# Fitting an antibody to an AlpA family regulator

How does an antibody grip a small surface that mixes lysines, an aspartate, exposed backbone and a few nonpolar patches? Each polar group it covers gives up water and needs a replacement partner. That is the problem posed by this site on the AlpA family phage regulatory protein of Alkanindiges illinoisensis.

Target sequence: MQHNTLPSGANIRFMRLPEVLARYPVSRSSWWRGIKAGQYPKPYKLSANVTAWLESDIESFLQSLANQQGAGHE

Starting antibody Fv: VH: EVQLVESGGGLVQPGGSLRLSCAASGFSIYYYAIHWVRQAPGKGLEWVGAIYSHYGSTNYADSVKGRFTISADTSKNTAYLQMNSLRAEDTAVYYCARGIGLSTNYPLAYWGQGTLVTVSS VL: DIQMTQSPSSLSASVGDRVTITCRASQVIDDELAWYQQKPGKAPKLLIYADDLLYSGVPSRFSGSGSGTDFTLTISSLQPEDFATYYCQQYYDLPFTFGQGTKVEIK

Modelled complex:
């Protein structure tokens, strides 16, 4: 599942799947199942054979997990 | 719990302007895209546009491009739909909605109650 | 833009009936198809997404199937509370687009 349109005005840096999984270490299959279920940010198709994630989407996702942990303490 | 509450609807003449608000609670609009969807009386649903505040990214349907502007104030956890140059065909109930996940292109799991905009002379 | 064509536009059925509603996309949308239920005066409610995933709290009598361009919502045993209008929606690309709706009336 992939975006077809990039967001406008963003500071754009892309991450390939190995870099994403280094940041959030789940299996490849779990990652793709989570995308289908809406749990993780969708990638962009940069070309026919190139799939990548916006670094900022990954950072926002990771930050949302940290906020969920922090919210339980307030 | 996730909640969205629209406000600001009303009666306006053609060519007029109106600003709708979408007050969010239970999540941060900084991390989740906010969508606007409208429904003309007795008609189906039409996507109007969206804002993803983390980037300041906005997207609009062609039918409203150049007339409507979506913005957000993350300190108030509130998104806005500024509607200018209103036409009779803009008459609708306007909903704000949030996707199930942290991307613009996810299904819309949470909806406000809607606010009616009537454009007539 | 991706056009979504929904059929039928309306139907009447009895409690306990099996109801099917179809939705066709004007291009391949993989499985990025959602179904919504809307009752008069209320906002739409998400029922199914990713073609066949049941949203939280939705009764199991609702199911989705299909792929690519052709999708079906099924209600296996219609209940009185299922009187509503149903919309399909693609979220494959912006602008999001919806089918015209199917009004389900209980006989």
């Amino acid at each position: 599942m992939q975006h077809n349109t990039l967001p406008s005005g963003a500071n754009i840096r892309f991450m390939r799947l190995p870099e994403v999984l280094a940041r959030y270490p789940v299996s490849r299959s779990s990652w793709w199942r989570g995308i289908k279920a809406g749990q993780y940010p969708k990638p962009y198709k940069l070309s026919a054979n190139v799939t990548a994630w916006l670094e900022s989407d990954i950072e926002s996702f990771l930050q949302s997990l940290a906020n969920q942990q922090g919210a339980g303490h307030e | 719990e996730v909640q969205l509450v629209e406000s600001g609807g009303g009666l306006v003449q053609p060519g007029g302007s109106l600003r709708l608000s979408c007050a969010a609670s239970g999540f941060s609009i900084y991390y989740y895209a906010i969508h606007w969807v409208r429904q003309a009386p007795g008609k189906g649903l039409e996507w109007v546009g969206a804002i993803y505040s983390h980037y300041g990214s906005t997207n609009y349907a062609d039918s409203v491009k150049g007339r409507f502007t979506i913005s957000a104030d993350t300190s108030k956890n509130t998104a806005y739909l500024q509607m200018n140059s209103l036409r009779a065909e803009d008459t609708a109930v306007y909903y704000c909605a949030r996707g199930i996940g942290l991307s613009t292109n996810y299904p819309l799991a949470y909806w406000g109650q809607g606010t009616l905009v009537t454009v007539s002379s | 833009d991706i056009q979504m064509t929904q059929s039928p536009s309306s139907l009447s059925a009895s409690v306990g009936d099996r109801v099917t509603i179809t939705c066709r996309a004007s291009q391949v949308i993989d499985d990025e198809l959602a179904w919504y239920q809307q009752k008069p005066g209320k906002a739409p409610k998400l029922l199914i997404y990713a073609d066949d995933l049941l949203y939280s709290g939705v009764p199991s009598r609702f199911s989705g199937s299909g792929s690519g361009t052709d999708f079906t919502l099924t209600i296996s045993s219609l209940q009185p509370e299922d009187f509503a209008t149903y919309y399909c929606q693609q979220y494959y690309d912006l602008p999001f687009t919806f089918g015209q709706g199917t009004k389900v009336e209980i006989k």

Every structure and outcome here comes from prediction, and no binding has been measured. Numbering runs sequentially along each chain. Each variant is compared with the template, the best design so far, which is initially the starting Fv.

## Heavy-chain S57N, S103T and Y106T

What do an amide in CDR-H2 and two threonines in CDR-H3 do? Predicted affinity falls. In the template, heavy-chain Ser57 grazes target Pro7 and Ser103 hydrogen-bonds to target His3. Heavy-chain Tyr106 bonds to the target backbone at Ile35 and Tyr40 while lying against Gly38 and Lys42. Threonine probably cannot reach as far, but the variant has no reliable pose to confirm this.

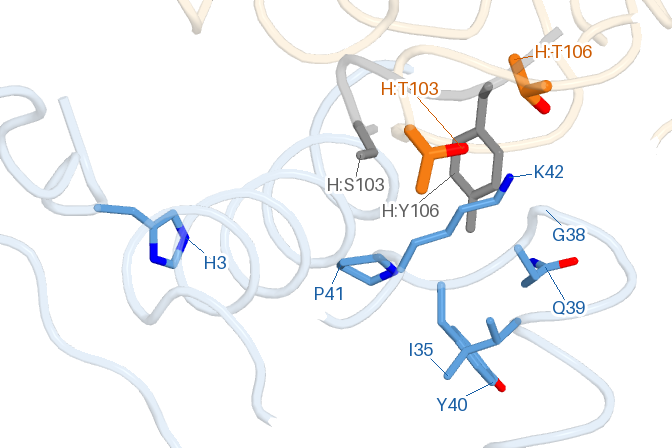
Heavy-chain Y106T and S103T near target His3, Ile35, Tyr40 and Lys42, with old side chains gray, new ones orange and target residues blue. Only one of the repeated predictions is pictured each time, with dashes for its possible hydrogen bonds; only those that persist from model to model count as bonds in the text.

## Heavy-chain Y106Q and light-chain Y49D

How do glutamine and aspartate fare in place of two tyrosines? The variant scores below the template. Light-chain Tyr49, a framework residue, rests on target Ala37 and bonds to its backbone. Both replacements can hydrogen-bond, but neither offers a ring's broad surface. Their placement is uncertain, and either could be responsible.

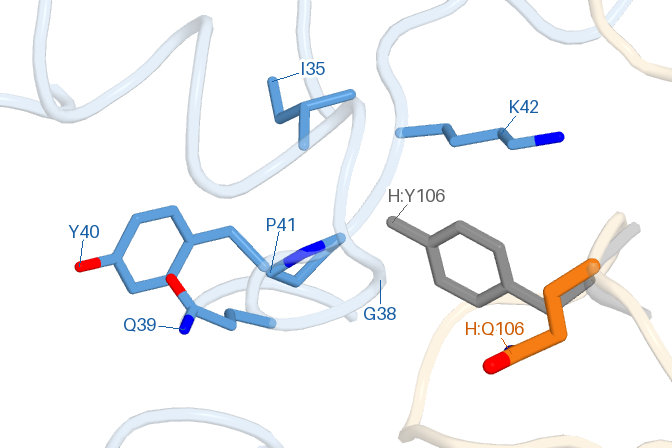
Heavy-chain Y106Q, laid onto the template's pose, near target Ile35, Tyr40 and Lys42.

## Heavy-chain Y106E and light-chain Y49I

And with glutamate and isoleucine at those positions? The predicted effect is negative, with no dependable pose. Glutamate might attract target Lys42, but it cannot donate a hydrogen bond to a backbone carbonyl as tyrosine can. The isoleucine's own effect remains unknown.

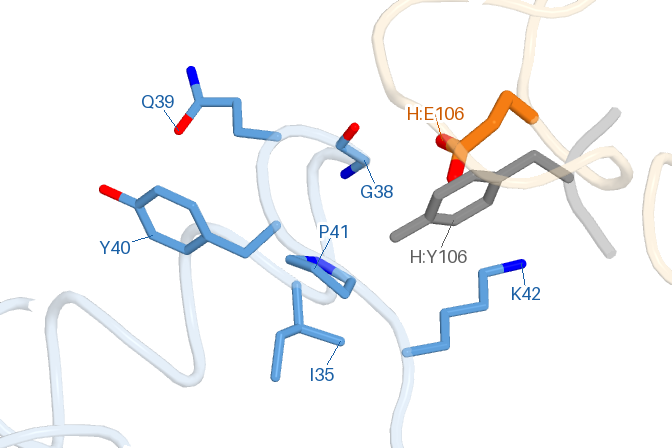
Heavy-chain Y106E near target Ile35, Tyr40 and Lys42.

## Heavy-chain T58L and S103N

What follows from leucine in CDR-H2 and asparagine in CDR-H3? Predicted affinity drops. Heavy-chain Thr58 has no stable contact to lose, while the longer Asn103 might upset the bond to target His3. Without a trustworthy pose, that is only a guess.

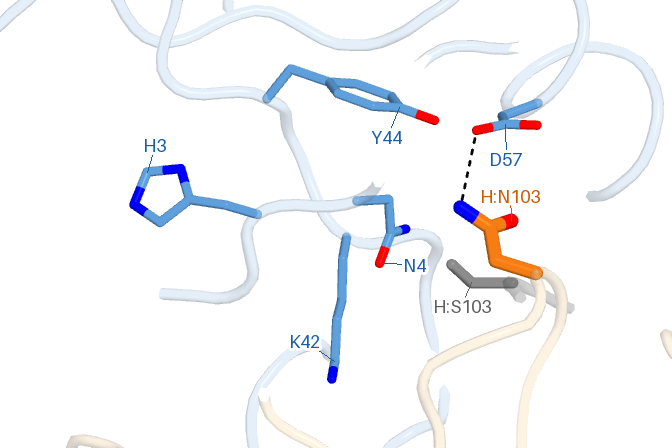
Heavy-chain S103N near target His3, Lys42 and Asp57.

## Heavy-chain Y31H and L102T

What if CDR-H1 takes a histidine and CDR-H3 a threonine? Predicted affinity rises, and this variant becomes the template. Like the tyrosine, heavy-chain His31 touches target Ser60 and Gln63 and bonds to Asn67. It adds hydrogen bonds to Ser60's side chain and backbone, and packing against Ser64. A compact ring that can both donate and accept plausibly suits this polar helix.

Heavy-chain Thr102 only brushes target Phe61, where leucine packed. Meanwhile, heavy-chain Ile100 gains contact with target Gly38, and heavy-chain His54 loses its bond to Ser60. The two swaps cannot be credited separately.

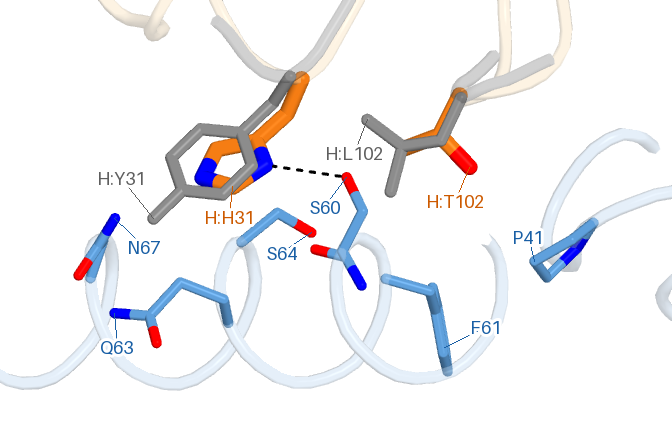
Heavy-chain Y31H and L102T near target Ser60, Phe61, Gln63, Ser64 and Asn67.

## Light-chain A50P and Y91Q

How about proline in CDR-L2 and glutamine in CDR-L3? The variant scores far below the template and has no reliable pose. Light-chain Ala50 sits against target Lys36, whereas light-chain Tyr91 hardly reaches target Lys42. Proline may distort its loop, or the lost ring may have supported the antibody's own structure.

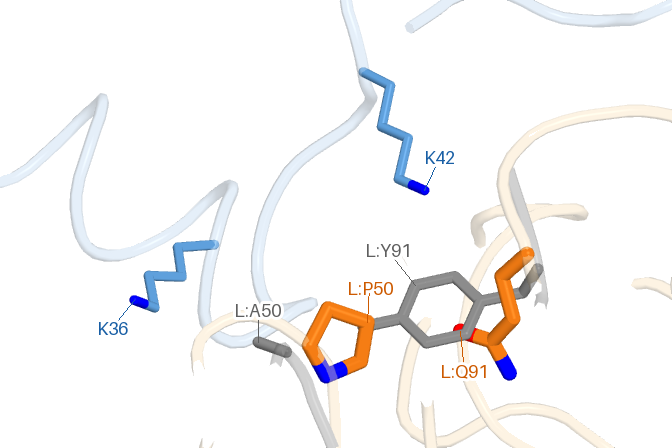
Light-chain A50P and Y91Q, laid onto the template's pose, near target Lys36 and Lys42.

## Light-chain Y49V

What does valine alone do at this framework position? Predicted affinity rises sharply, and the swap is carried forward. Light-chain Val49 still packs against target Ala37 but gives up tyrosine's backbone hydrogen bond. Elsewhere, heavy-chain His54 gains a bond to target Asp57.

A small nonpolar side chain may let the partners settle together better, though the contacts do not fully explain so large a gain. The similar isoleucine appeared only alongside heavy-chain Y106E, which could have masked a benefit.

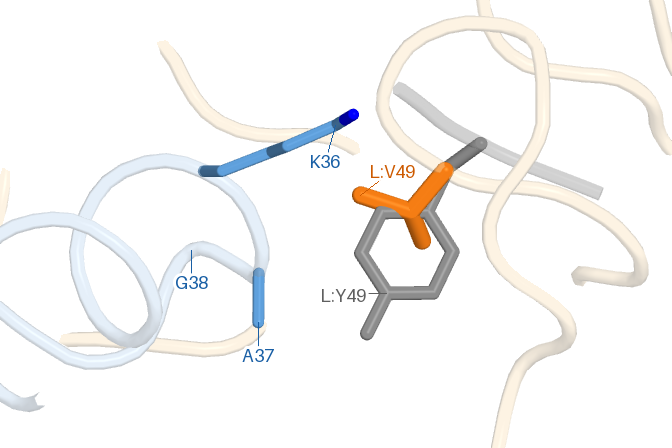
Light-chain Y49V near target Lys36, Ala37 and Gly38.

## Heavy-chain H54L and T104S, light-chain D31L

What comes of leucines in CDR-H2 and CDR-L1, plus serine in CDR-H3? The predicted effect is positive, and all three enter the template. Heavy-chain Thr104 lay against target His3, whereas Ser104 packs against target Lys42 and bonds to its backbone. Shedding a methyl group may let the hydroxyl approach, although no variant isolates this swap.

Heavy-chain Leu54 keeps contact with target Ser60 but cannot bond to Asp57. Light-chain Leu31 has no lasting contact, where aspartate grazed target Met1 and Lys36. Heavy-chain His31 also loses its bond to Ser60's backbone, and heavy-chain Tyr55 its contact with target Leu54.

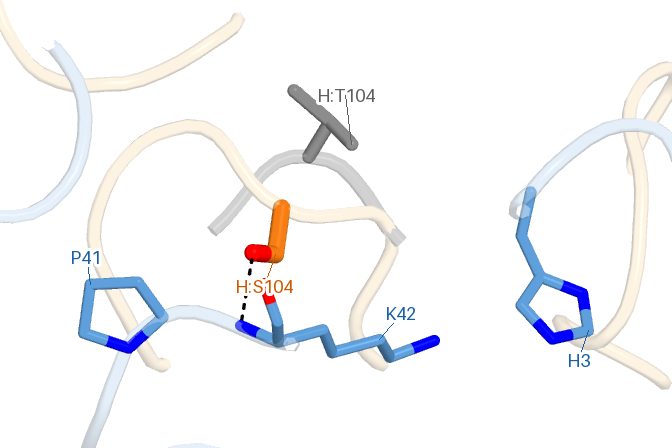
Heavy-chain T104S near target His3, Pro41 and Lys42.

## Heavy-chain Y32N and I100V, light-chain A50Y

What happens when two side chains shrink and another grows? Predicted affinity falls steeply, leaving the pose uncertain. Heavy-chain Tyr32 only skims target Ser64 and Gln68, but heavy-chain Ile100 covers target Gly38, which valine may reach less well. Tyrosine at light-chain position 50 could also crowd target Lys36.

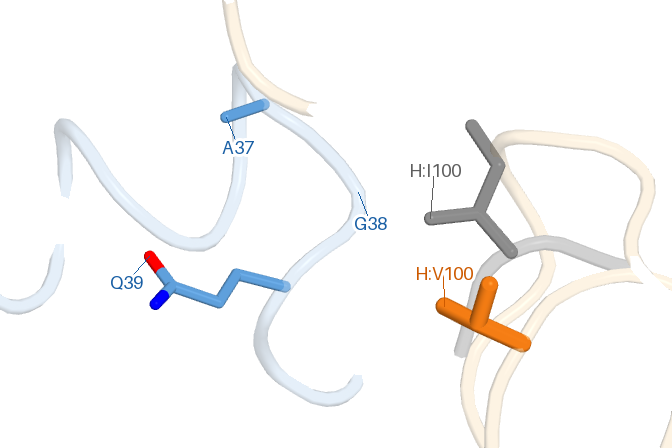
Heavy-chain I100V near target Ala37, Gly38 and Gln39.

## Heavy-chain N105S and light-chain D52Q

What is the effect of serine in CDR-H3 and glutamine in CDR-L2? It is strongly negative in the prediction, and no clear pose emerges. Light-chain Asp52 forms a salt bridge with target Lys36, which neutral glutamine cannot reproduce. Heavy-chain Asn105 bonds to target Lys42 through its own backbone, so serine could in principle do likewise. The lost charge is the simpler suspect.

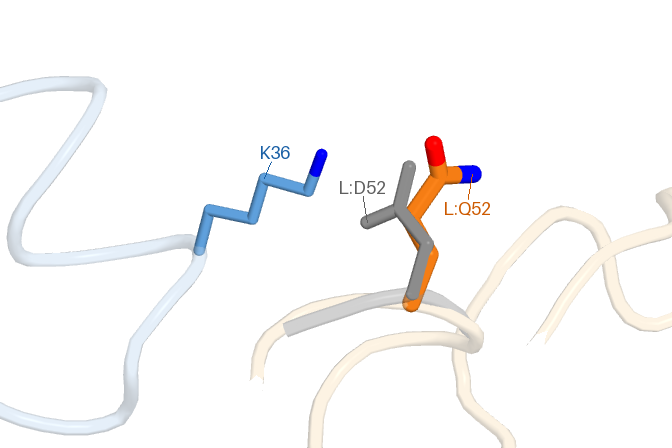
Light-chain D52Q, laid onto the template's pose, beside target Lys36.

## Heavy-chain Y55R and light-chain L53I

How do arginine in CDR-H2 and isoleucine in CDR-L2 compare? The variant scores far below the template. Heavy-chain Tyr55 packs against target Pro7 and Asp57 and hydrogen-bonds to the latter, while Arg55 makes only a salt bridge to Asp57. Light-chain Ile53 preserves leucine's contacts with target Lys36 and Ala37.

Heavy-chain Tyr32 gains packing on target Ser64, but heavy-chain Leu54 leaves Ser60 and Ser104 loses its bond to target Lys42. The new salt bridge apparently does not repay the losses.

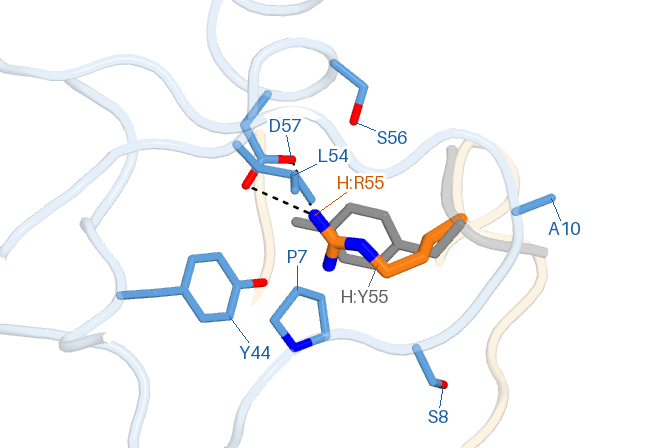
Heavy-chain Y55R near target Pro7, Leu54 and Asp57.

## Heavy-chain N105Y and Y106R, light-chain E32D

What about tyrosine and arginine in CDR-H3, with a shorter acid in CDR-L1? Predicted affinity drops a long way. The template surrounds target Lys42 with heavy-chain Asn105 and Tyr106 and a salt bridge from light-chain Glu32. Arginine could repel that lysine and aspartate could fall short of it, but the pose is too uncertain to tell.

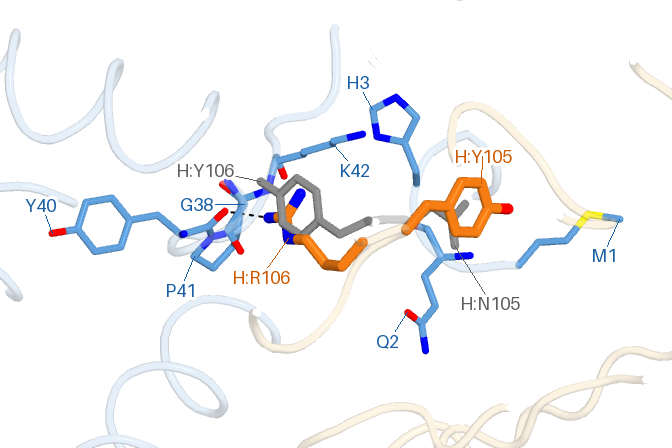
Heavy-chain Y106R and N105Y near target His3, Tyr40 and Lys42.

## Heavy-chain Y32W, S103T and S104K

What results when all three side chains grow? The predicted effect is strongly negative, without a dependable pose. Heavy-chain Tyr32 touches the target only lightly, as does Ser103, now near target Asp57 and Ser60. Lys104, however, replaces the hydroxyl that bonds to target Lys42's backbone with a long, like-charged side chain, a plausible source of trouble.

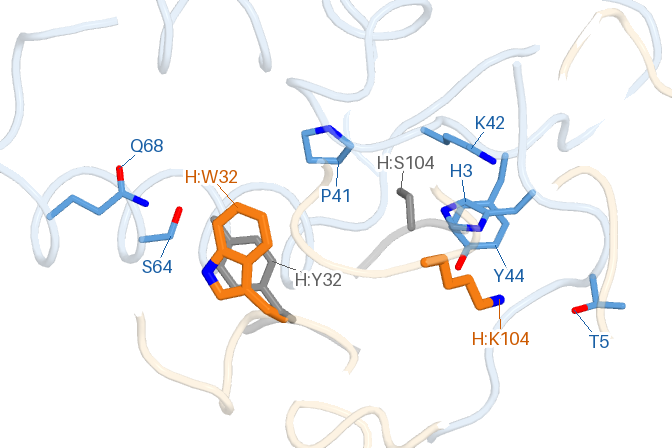
Heavy-chain S104K and Y32W near target Lys42, Ser64 and Gln68.

## Heavy-chain L54P and light-chain Y92W

Where do proline in CDR-H2 and tryptophan in CDR-L3 lead? Predicted affinity falls. Light-chain Trp92 lies against target His3 as tyrosine did, but heavy-chain Pro54 scarcely reaches target Ser60. Although heavy-chain His31 regains bonds to target Asn67 and Ser60's backbone, lost packing or a stiffened loop may outweigh them.

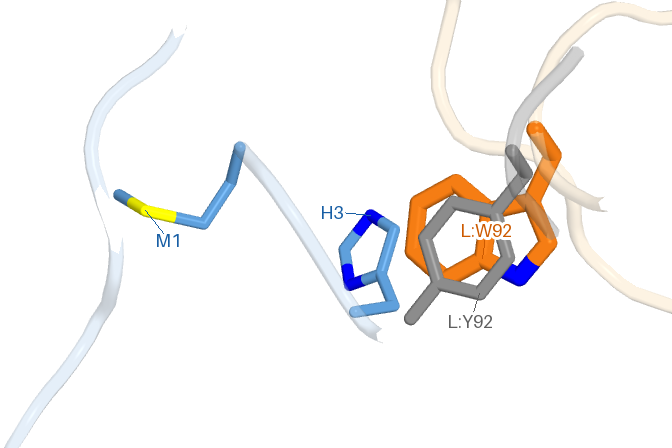
Light-chain Y92W near target Met1 and His3.

## Heavy-chain S104T and Y106D, light-chain V49K

How do threonine and aspartate in CDR-H3 combine with a framework lysine? The variant scores far below the template, and its pose is unresolved. The swaps remove heavy-chain Ser104 and Tyr106, both bonded to target backbone, and put a charge where light-chain Val49 meets nonpolar target Ala37. Any of these could contribute.

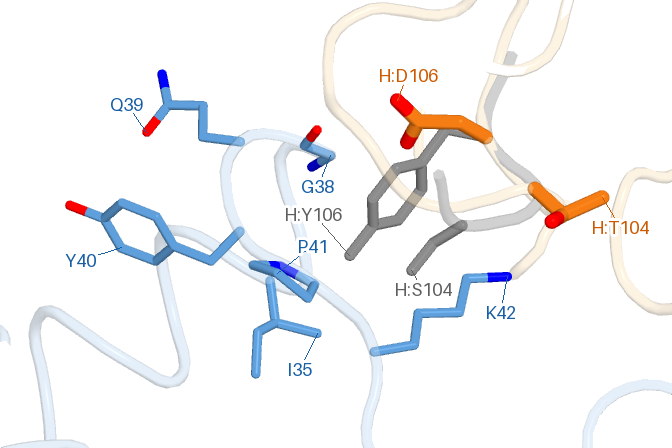
Heavy-chain Y106D and S104T, laid onto the template's pose, near target Ile35, Tyr40 and Lys42.

## What this target wants

The best design carries heavy-chain Y31H, H54L, L102T and T104S with light-chain D31L and Y49V. Its predicted affinity is far above the starting design's, and its interface is modelled with confidence.

Final Fv: VH: EVQLVESGGGLVQPGGSLRLSCAASGFSIYHYAIHWVRQAPGKGLEWVGAIYSLYGSTNYADSVKGRFTISADTSKNTAYLQMNSLRAEDTAVYYCARGIGTSSNYPLAYWGQGTLVTVSS VL: DIQMTQSPSSLSASVGDRVTITCRASQVIDLELAWYQQKPGKAPKLLIVADDLLYSGVPSRFSGSGSGTDFTLTISSLQPEDFATYYCQQYYDLPFTFGQGTKVEIK

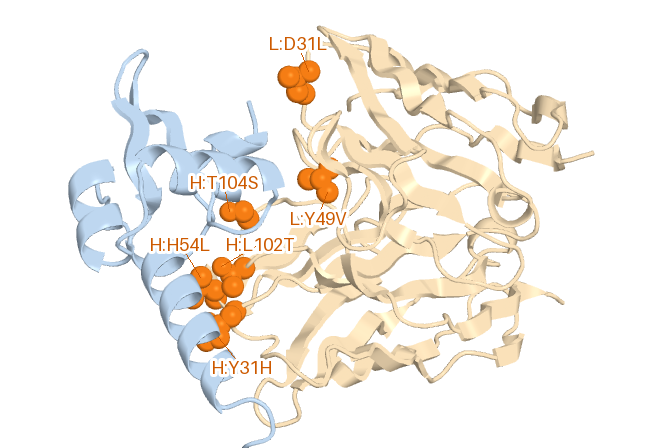
The final complex, with the target pale blue, the antibody pale orange and side chains that differ from the start as orange spheres.

The predictions favor a CDR-H3 that hydrogen-bonds to target backbone: heavy-chain Gly101 to Gly38, a small Ser104 to Lys42, and Tyr106 to Ile35 and Tyr40. Every variant lacking that tyrosine scores lower, though each also carries other swaps. Heavy-chain Ile100 and Thr102 supply packing against target Gly38 and Phe61.

Around this loop, they favor the acids of light-chain Glu32 and Asp52 facing target Lys42 and Lys36, and nonpolar light-chain Val49, Ala50 and Leu53 against target Lys36 and Ala37. Val49 is the only swap shown to help by itself. Heavy-chain His31 and Leu54 meet target Ser60, while the rings of heavy-chain Tyr55 and light-chain Tyr92 cover target Pro7 and His3.

With the caution that the swaps came in groups, the predictions argue against positive charge near the target's lysines, proline at heavy-chain 54 or light-chain 50, and trading a well-packed ring for a charge.